Mutating an antibody Fv against a WXG100 protein

The target is a WXG100 family type VII secretion target from Pseudoclavibacter: MMQGGNPEDMERVKTVIETERGEVEQAMRALQAQVDSLIPDIWNGPDADAFVAEFNGDVVSRFEAVLQDMETAANELGRNAEEQRMTSAS

The starting Fv, numbered sequentially along each chain: VH: QVQLQESGPGLVKPSQTLSLTCTVSAYSITSKYSWNWIRQHPGKGLEWIGYIDGEGLILYNPSLKSRVTISRDTSKNQFSLKLSSVTAADTAVYYCARLDKTIGVDSWGQGTTLTVSS VL: DIQMTQSPSSLSASVGDRVTITCRASQNISRLVAWYQQKPGKVPKPLIYSASRLQSGVPSRFSGSGSGTDFTLTISSLQPEDVATYFCHQYYFSPLTFGAGTKLELK

The predicted pose of the binder on its target:
């Protein structure tokens, strides 16, 4: 039995990851925009500034790290699929 | 009060991997800050490379992500940078830095100059 | 990426002058801007955080203002020791970015 993966399935999963990453990023940006809309018109002062900074530093940064991991996983699948095609073509 | 000290080679040849370590004193790298690598090119501004935070979460500048690895050793209170496949464009002063999410970068190491030369 | 466009790139002024340096963000970054002073051969020194809050030990002639996209660093009466390069820095979200700097010189 040949070891390795099916390149077409790898690329399908890669596309799913890329699509879901886009959806996660859109949701994160929408949430961030809602939080940012508090300052300065609704909430102003050092407590408001700290809240936005802590939200971005804690919540948004974790989303960003997940988005970077999803990108890495998708790129690895793309490289592996290409390697499987090159191996099969030779 | 927090002290950050970079260490590593001052000269690296093209295509090699740069490896730098930052030793942190007076605060644990597992505390609430992020621990950043930032570089300053000759005659240019500052460029953020990436960070590792107190929980071990790592985030990279997308422009450098394919060549950068950040890691830490909590037992030595150190965090490190590896930058692969260096070119002359990577010549810069490299800083480690502590960032507080409400203040920005609040503490800088003294910087270490890296020169990439054949 | 959030670009921080800093102007002017260089500036000459006399002792006692009011100096204004601006930074414009490519998107709303709330008030999450800091300003730094860097003298030749030295590390950046924090001056202002949260757009307008003065760091401890920084002379009161320094002030900051702005919210959203437009930010200003002001030196109310320039002193000889203020000769330096000044940078803005956004810490709203990654990648963290900096203005290109303003080199301030005495006339």
């Amino acid at each position: 039995m040949m070891q390795g993966g099916n390149p077409e399935d790898m690329e399908r999963v890669k596309t799913v990851i890329e699509t879901e990453r886009g959806e996660v990023e859109q949701a994160m940006r929408a949430l961030q925009a809602q939080v940012d809309s508090l300052i300065p018109d609704i909430w102003n002062g050092p407590d408001a500034d700290a809240f936005v900074a802590e939200f971005n530093g804690d919540v948004v940064s974790r989303f960003e790290a997940v988005l970077q991991d999803m990108e890495t996983a998708a790129n690895e699948l793309g490289r592996n699929a290409e390697e499987q095609r090159m191996t099969s073509a030779s | 009060q927090v002290q950050l000290q970079e260490s590593g080679p001052g000269l690296v040849k093209p295509s090699q991997t740069l490896s730098l370590t930052c030793t942190v004193s007076a605060y644990s790298i597992t505390s609430k800050y992020s621990w950043n690598w930032i570089r300053q090119h000759p005659g240019k501004g500052l460029e953020w490379i990436g960070y590792i935070d107190g929980e071990g979460l790592i985030l990279y500048n997308p422009s450098l992500k394919s060549r950068v690895t950040i890691s830490r050793d909590t037992s030595k209170n150190q965090f490190s940078l590896k930058l692969s496949s260096v070119t002359a464009a990577d010549t810069a002063v490299y800083y480690c830095a502590r960032l507080d999410k409400t203040i920005g970068v609040d503490s800088w190491g003294q910087g270490t100059t890296l020169t990439v030369s054949s | 990426d959030i670009q921080m466009t800093q102007s002017p790139s260089s500036l000459s002024a006399s002792v006692g002058d009011r100096v204004t340096i601006t930074c414009r963000a490519s998107q709303n970054i709330s008030r999450l801007v800091a300003w730094y002073q860097q003298k030749p051969g030295k590390v950046p020194k924090p001056l202002i955080y949260s757009a307008s809050r003065l760091q401890s030990g920084v002379p009161s002639r320094f002030s900051g203002s702005g919210s959203g996209t437009d930010f200003t660093l002001t030196i109310s009466s320039l002193q000889p020791e203020d000769v330096a390069t000044y940078f803005c820095h956004q810490y709203y979200f990654s990648p963290l970015t900096f203005g290109a700097g303003t080199k301030l010189e005495l006339k």

Every structure and binding outcome here comes from prediction rather than measurement.

Q: Step 1 takes the starting design as the current lead and changes L to I at heavy position 59, K to G at heavy position 101 and R to K at light position 53. Heavy L59 rests against target E64, A65 and Q68, while heavy K101 and light R53 form salt bridges with target D58 and D49, respectively. Do these mutations strengthen the binder's hold?

A: No, predicted binding gets much weaker, and no reliable pose emerges. Glycine cannot form a salt bridge, which may contribute.

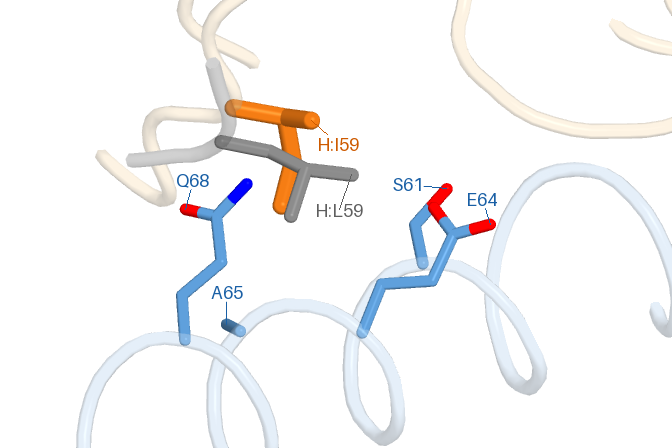
L to I at heavy position 59 near target E64, A65 and Q68, with the old side chain gray, the new one orange and target residues blue. In every panel, a dashed line is a polar contact in that particular model; the text counts only contacts that most of the models share.

Q: Step 2 changes L to G at heavy position 57 and R to W at light position 53. The leucine touches target R62 and A65, and the arginine touches P46 and pairs with D49. Will the target be bound less tightly?

A: Yes, less tightly in the prediction, with the pose uncertain. Removing both a hydrophobic side chain and a complementary charge is a plausible cause.

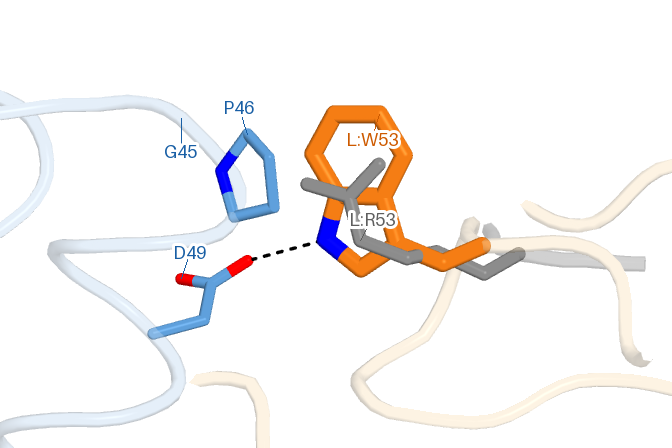
R to W at light position 53, near target P46 and D49.

Q: Step 3 changes L to M at heavy position 59, Y to H at light position 92 and F to V at light position 93. Heavy L59 meets target E64, A65 and Q68, light Y92 hydrogen-bonds to target D36 and N56, and light F93 leans on target R29. In which direction does this push binding?

A: Downward, as modelled. Without a dependable pose, the cause stays open.

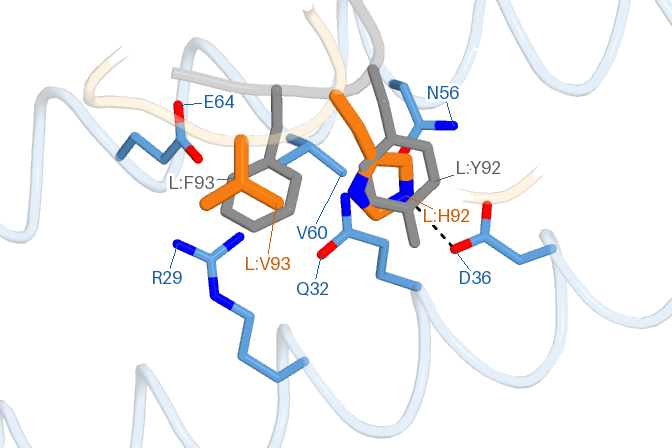
Y to H at light position 92 and F to V at light position 93, near target R29, Q32, D36 and N56.

Q: Step 4 changes Y to N at heavy position 60 and Y to L at light position 92. The heavy tyrosine's backbone hydrogen-bonds to target Q68, and the light tyrosine touches Q32, D36 and N56. Does the target get a stronger partner?

A: No, a weaker one is predicted, with no settled pose. Leucine's side chain cannot hydrogen-bond, so it may suit this polar patch poorly.

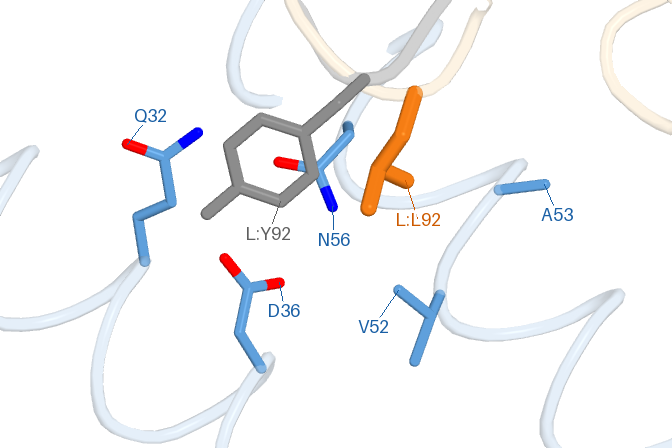
Y to L at light position 92, near target Q32, D36 and N56.

Q: Step 5 changes L to P at heavy position 59, beside target E64, A65 and Q68, and K to R at heavy position 101, beside target E54, G57 and D58. How would the interaction change?

A: It would weaken greatly, the prediction says, leaving the pose unresolved. Arginine keeps the charge, but its bulkier tip may fit badly, or proline may distort the backbone.

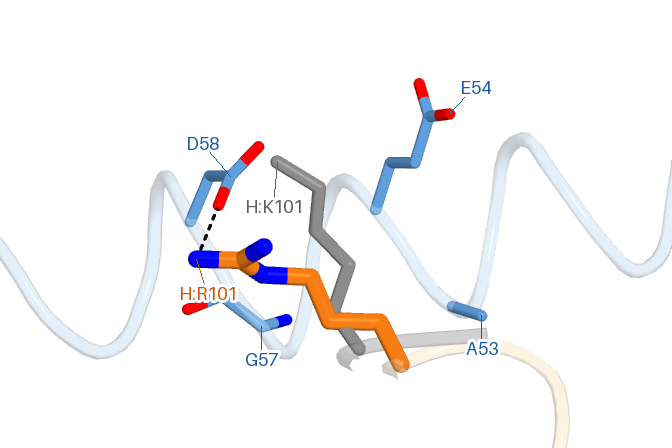
K to R at heavy position 101, near target E54, G57 and D58.

Q: Step 6 changes L to Y at heavy position 59, S to T at light position 50 and F to E at light position 93. The leucine meets target E64, A65 and Q68, the serine grazes D49, and the phenylalanine touches R29. Does this variant gain or lose affinity?

A: It loses much of its predicted affinity. Tyrosine could be too bulky here, but no trustworthy pose is available to check.

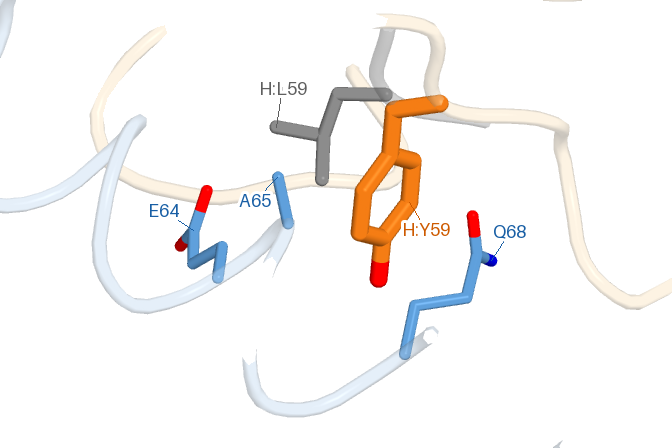
L to Y at heavy position 59, near target E64, A65 and Q68.

Q: Step 7 changes L to I at heavy position 59 and K to G at heavy position 101, the residues facing target E64 and D58, respectively. Does this pair strengthen binding?

A: No, computed binding gets much weaker, again without a clear pose. The drop in step 1 therefore does not require its light-chain mutation.

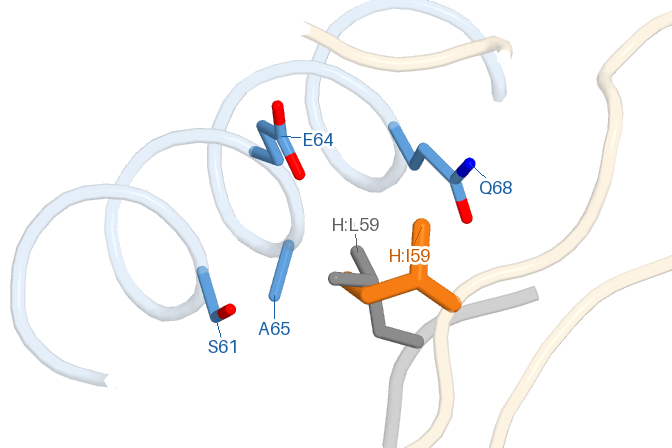
L to I at heavy position 59, near target S61, E64, A65 and Q68.

Q: Step 8 changes L to D at heavy position 57, K to N at heavy position 101 and S to T at light position 94. The leucine touches target R62 and A65, the lysine pairs with D58, and the serine brushes E64. Will the target be bound less tightly?

A: Yes, far less tightly by prediction, and the pose is unclear. Trading a positive charge for a negative one elsewhere probably suits this acidic surface poorly.

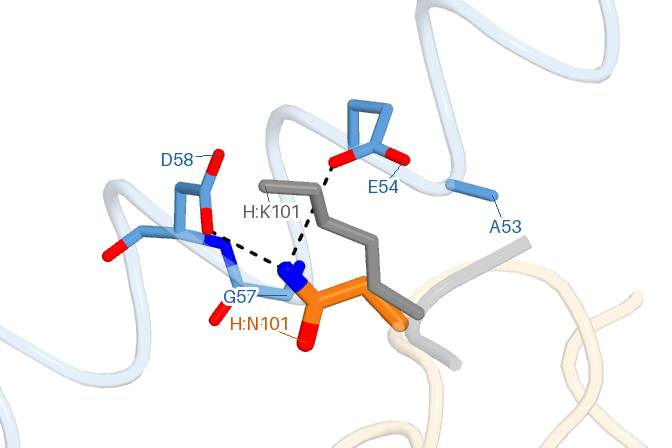
K to N at heavy position 101, near target E54, G57 and D58.

Q: Step 9 changes T to V at heavy position 102, in CDR-H3, and Y to N at light position 92, in CDR-L3. The threonine touches target A53, and the tyrosine lies against Q32 and hydrogen-bonds to D36 and N56. Which way does binding move?

A: Upward in the prediction, making this the current lead. Heavy V102 covers target A50, A53 and E54, although heavy K101 lets go of E54. Light N92 hydrogen-bonds to target Q32, D36 and N56. A nonpolar group against alanines and an amide among polar residues both seem well matched, and either could explain the gain.

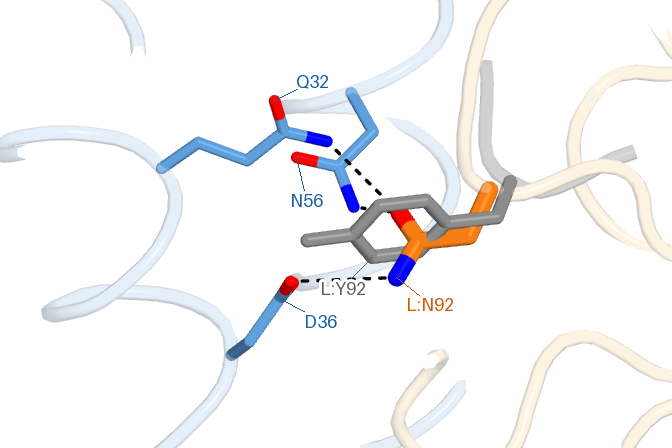
Y to N at light position 92, near target Q32, D36 and N56.

Q: Step 10 changes K to G at heavy position 101, R to K at light position 53 and N to F at light position 92. These residues bond with target D58, D49 and the Q32, D36 and N56 patch, respectively. Does the target get a stronger partner than the current lead?

A: No, a far weaker one is predicted. The pose shifts, with heavy G101 bonding to target N56 through its backbone, light K53 only skimming target P40 and light F92 meeting target R29 and Q32. Both mutated basic residues lose their salt bridges, as does heavy K65 with target E71, which likely outweighs the new contacts.

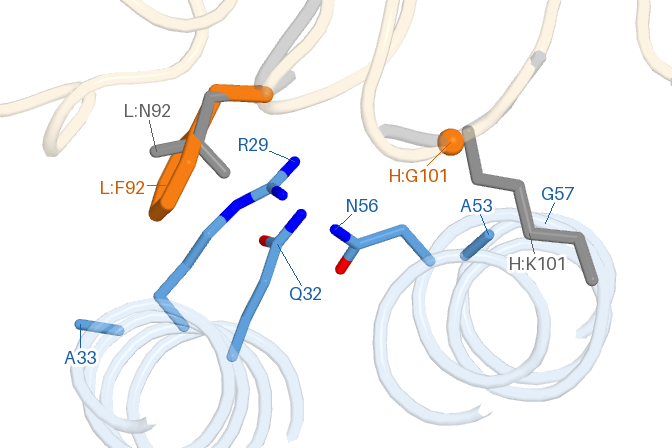
N to F at light position 92 and K to G at heavy position 101, near target R29, Q32, N56 and G57, with the old binder overlaid on the new pose.

Q: Step 11 changes L to W at heavy position 57, in CDR-H2 against target R62 and A65, and S to A at light position 30, in CDR-L1 against target D36. How would the interaction change?

A: It would strengthen, as computed, and this becomes the current lead. Heavy W57 additionally reaches target V66, and light A30 adds target I39. Heavy D53 gains a salt bridge with target R62, while heavy Y51 loses a hydrogen bond to target S61. Broader hydrophobic contact probably helps.

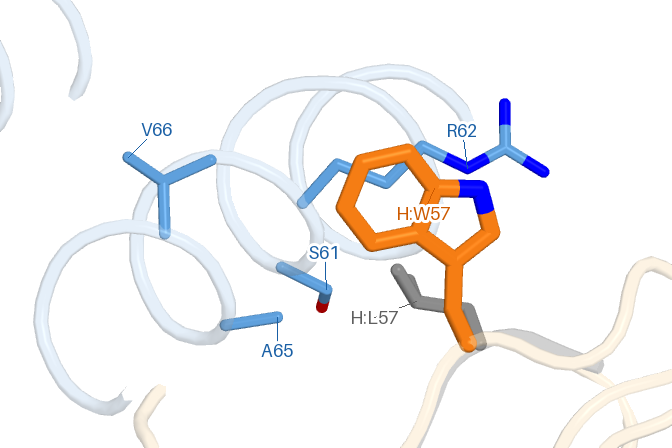
L to W at heavy position 57, near target R62, A65 and V66.

Q: Step 12 changes L to Q at heavy position 99, F to Q at light position 93 and S to G at light position 94. The leucine has no lasting target contact, the phenylalanine now touches Q32, and the serine touches E64. Is affinity gained or lost?

A: Predicted affinity is gained, and all three mutations enter the current lead. Light Q93 hydrogen-bonds to target R29, and the light G94 backbone to target E64. Target N56 trades its bond with light N92 for contact with light L32, and heavy Q99 still makes no steady contact. The new hydrogen bonds may be responsible.

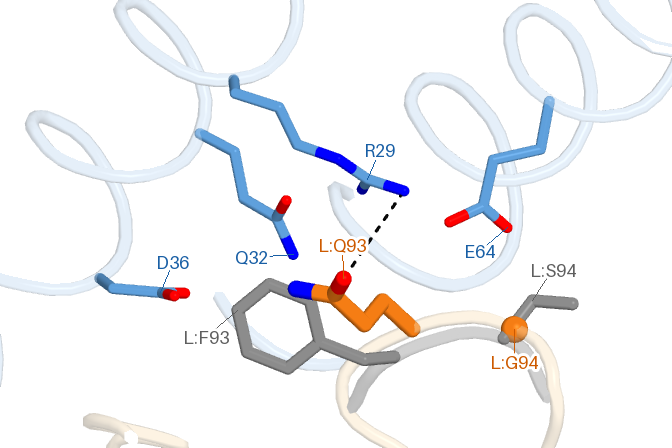
F to Q at light position 93 and S to G at light position 94, near target R29, Q32 and E64.

Q: Step 13 changes L to E at heavy position 59, K to Y at heavy position 101 and L to I at light position 32. The heavy leucine touches target E64 and Q68, the lysine pairs with D58, and the light leucine touches A53 and N56. Does this strengthen the hold?

A: No, modelled binding gets much weaker. Heavy E59 sits close to target E64, likely repelling it, and light I32 moves to target V52 and A53. Heavy Y101 touches target D58 but cannot form a salt bridge. Heavy K32 takes over that pairing, while heavy D53 loses its own with target R62.

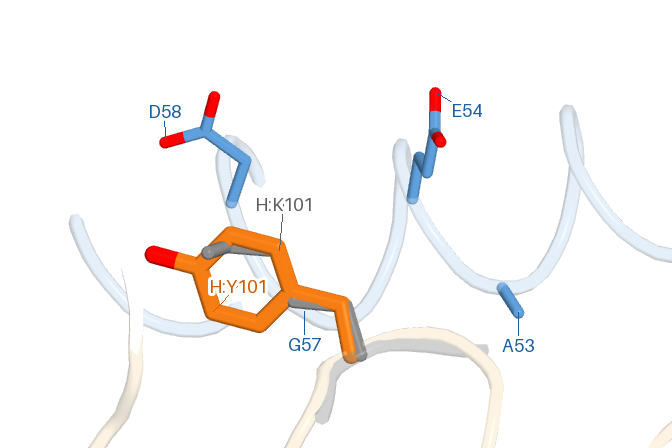
K to Y at heavy position 101, near target G57 and D58.

Q: Step 14 changes L to R at heavy position 59, against target E64 and Q68, and Q to K at light position 93, which hydrogen-bonds to target R29. Will the target be bound less tightly?

A: Yes, much less tightly in the prediction. Heavy R59 gains a salt bridge with target E64 but leaves Q68. Light K93 loses the hydrogen bond and puts a positive charge beside target R29, which may contribute. A new salt bridge evidently does not guarantee a predicted gain.

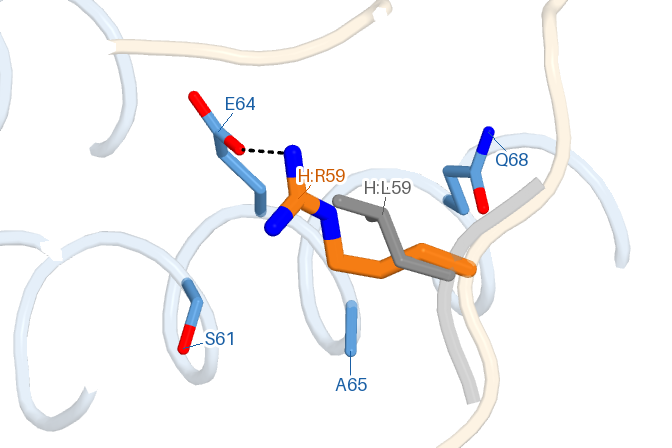
L to R at heavy position 59, near target S61, E64, A65 and Q68.

Q: Step 15 changes E to N at heavy position 55, L to N at heavy position 59 and Q to Y at light position 93. The glutamate pairs with target R62, the leucine meets E64 and Q68, and the glutamine bonds to R29. In which direction is binding pushed?

A: Sharply downward, as predicted. Heavy N59 hydrogen-bonds to the target backbone at S61 and A65, while light Y93 touches target R29 and Q32 without hydrogen bonding. Target R62 loses its salt bridges to heavy positions 53 and 55, probably a major cost.

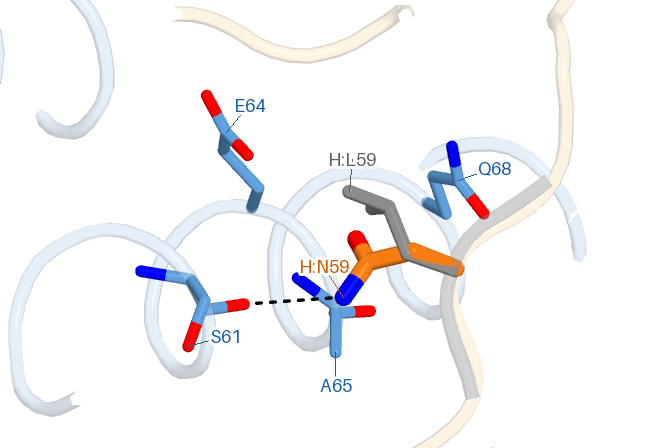
L to N at heavy position 59, near target S61, E64, A65 and Q68.

Q: Step 16 changes W to L at heavy position 57, against target R62, A65 and V66, and V to G at heavy position 102, against target A50, A53 and E54. Does the target get a stronger partner?

A: No, a weaker one is expected. Heavy L57 falls short of target V66, heavy G102 hardly reaches target A53, and heavy D53 no longer pairs with target R62. Reduced hydrophobic contact is a likely reason.

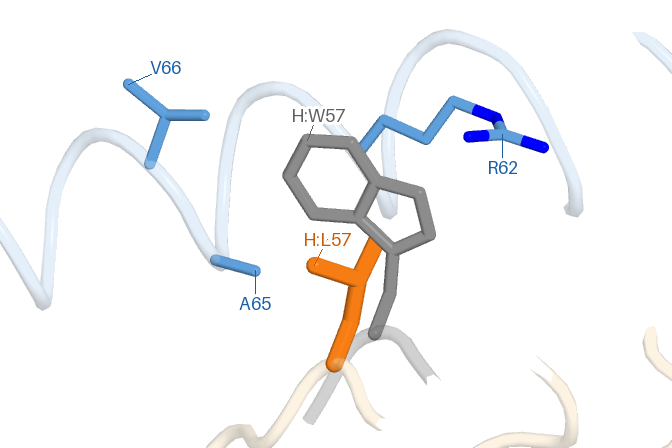
W to L at heavy position 57, near target R62, A65 and V66.

The best design is the one from step 12, which also carries the mutations of steps 9 and 11. Its modelled interface is confident, and it is predicted to bind far better than the start: VH: QVQLQESGPGLVKPSQTLSLTCTVSAYSITSKYSWNWIRQHPGKGLEWIGYIDGEGWILYNPSLKSRVTISRDTSKNQFSLKLSSVTAADTAVYYCARQDKVIGVDSWGQGTTLTVSS VL: DIQMTQSPSSLSASVGDRVTITCRASQNIARLVAWYQQKPGKVPKPLIYSASRLQSGVPSRFSGSGSGTDFTLTISSLQPEDVATYFCHQYNQGPLTFGAGTKLELK

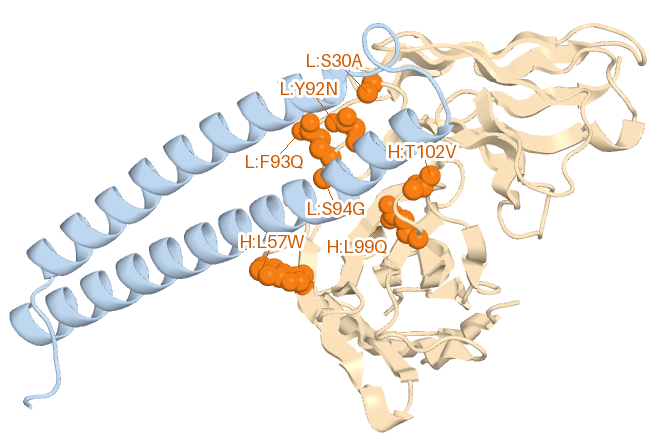
The final complex, with the target pale blue, the binder pale orange and side chains that differ from the start as orange spheres.

Because mutations always come in groups, each position's role is an inference. The predictions favor complementary charges along the target's helices: heavy K101 for target D58, light R31 and R53 for target D49, heavy K65 for target E71, and heavy D53 and E55 for target R62. They favor hydrophobic side chains in between, with tryptophan at heavy 57 reaching target V66, valine at heavy 102 over target A50 and A53, and alanine at light 30 by target I39. In CDR-L3 they favor hydrogen bonding, from light N92, Q93 and the G94 backbone to target Q32, D36, R29 and E64.

They disfavor shrinking heavy 57 or 102 and placing like charges beside target E64 or R29. Heavy L59 and K101 are best left alone, since every variant replacing either, even conservatively, is predicted to bind more weakly.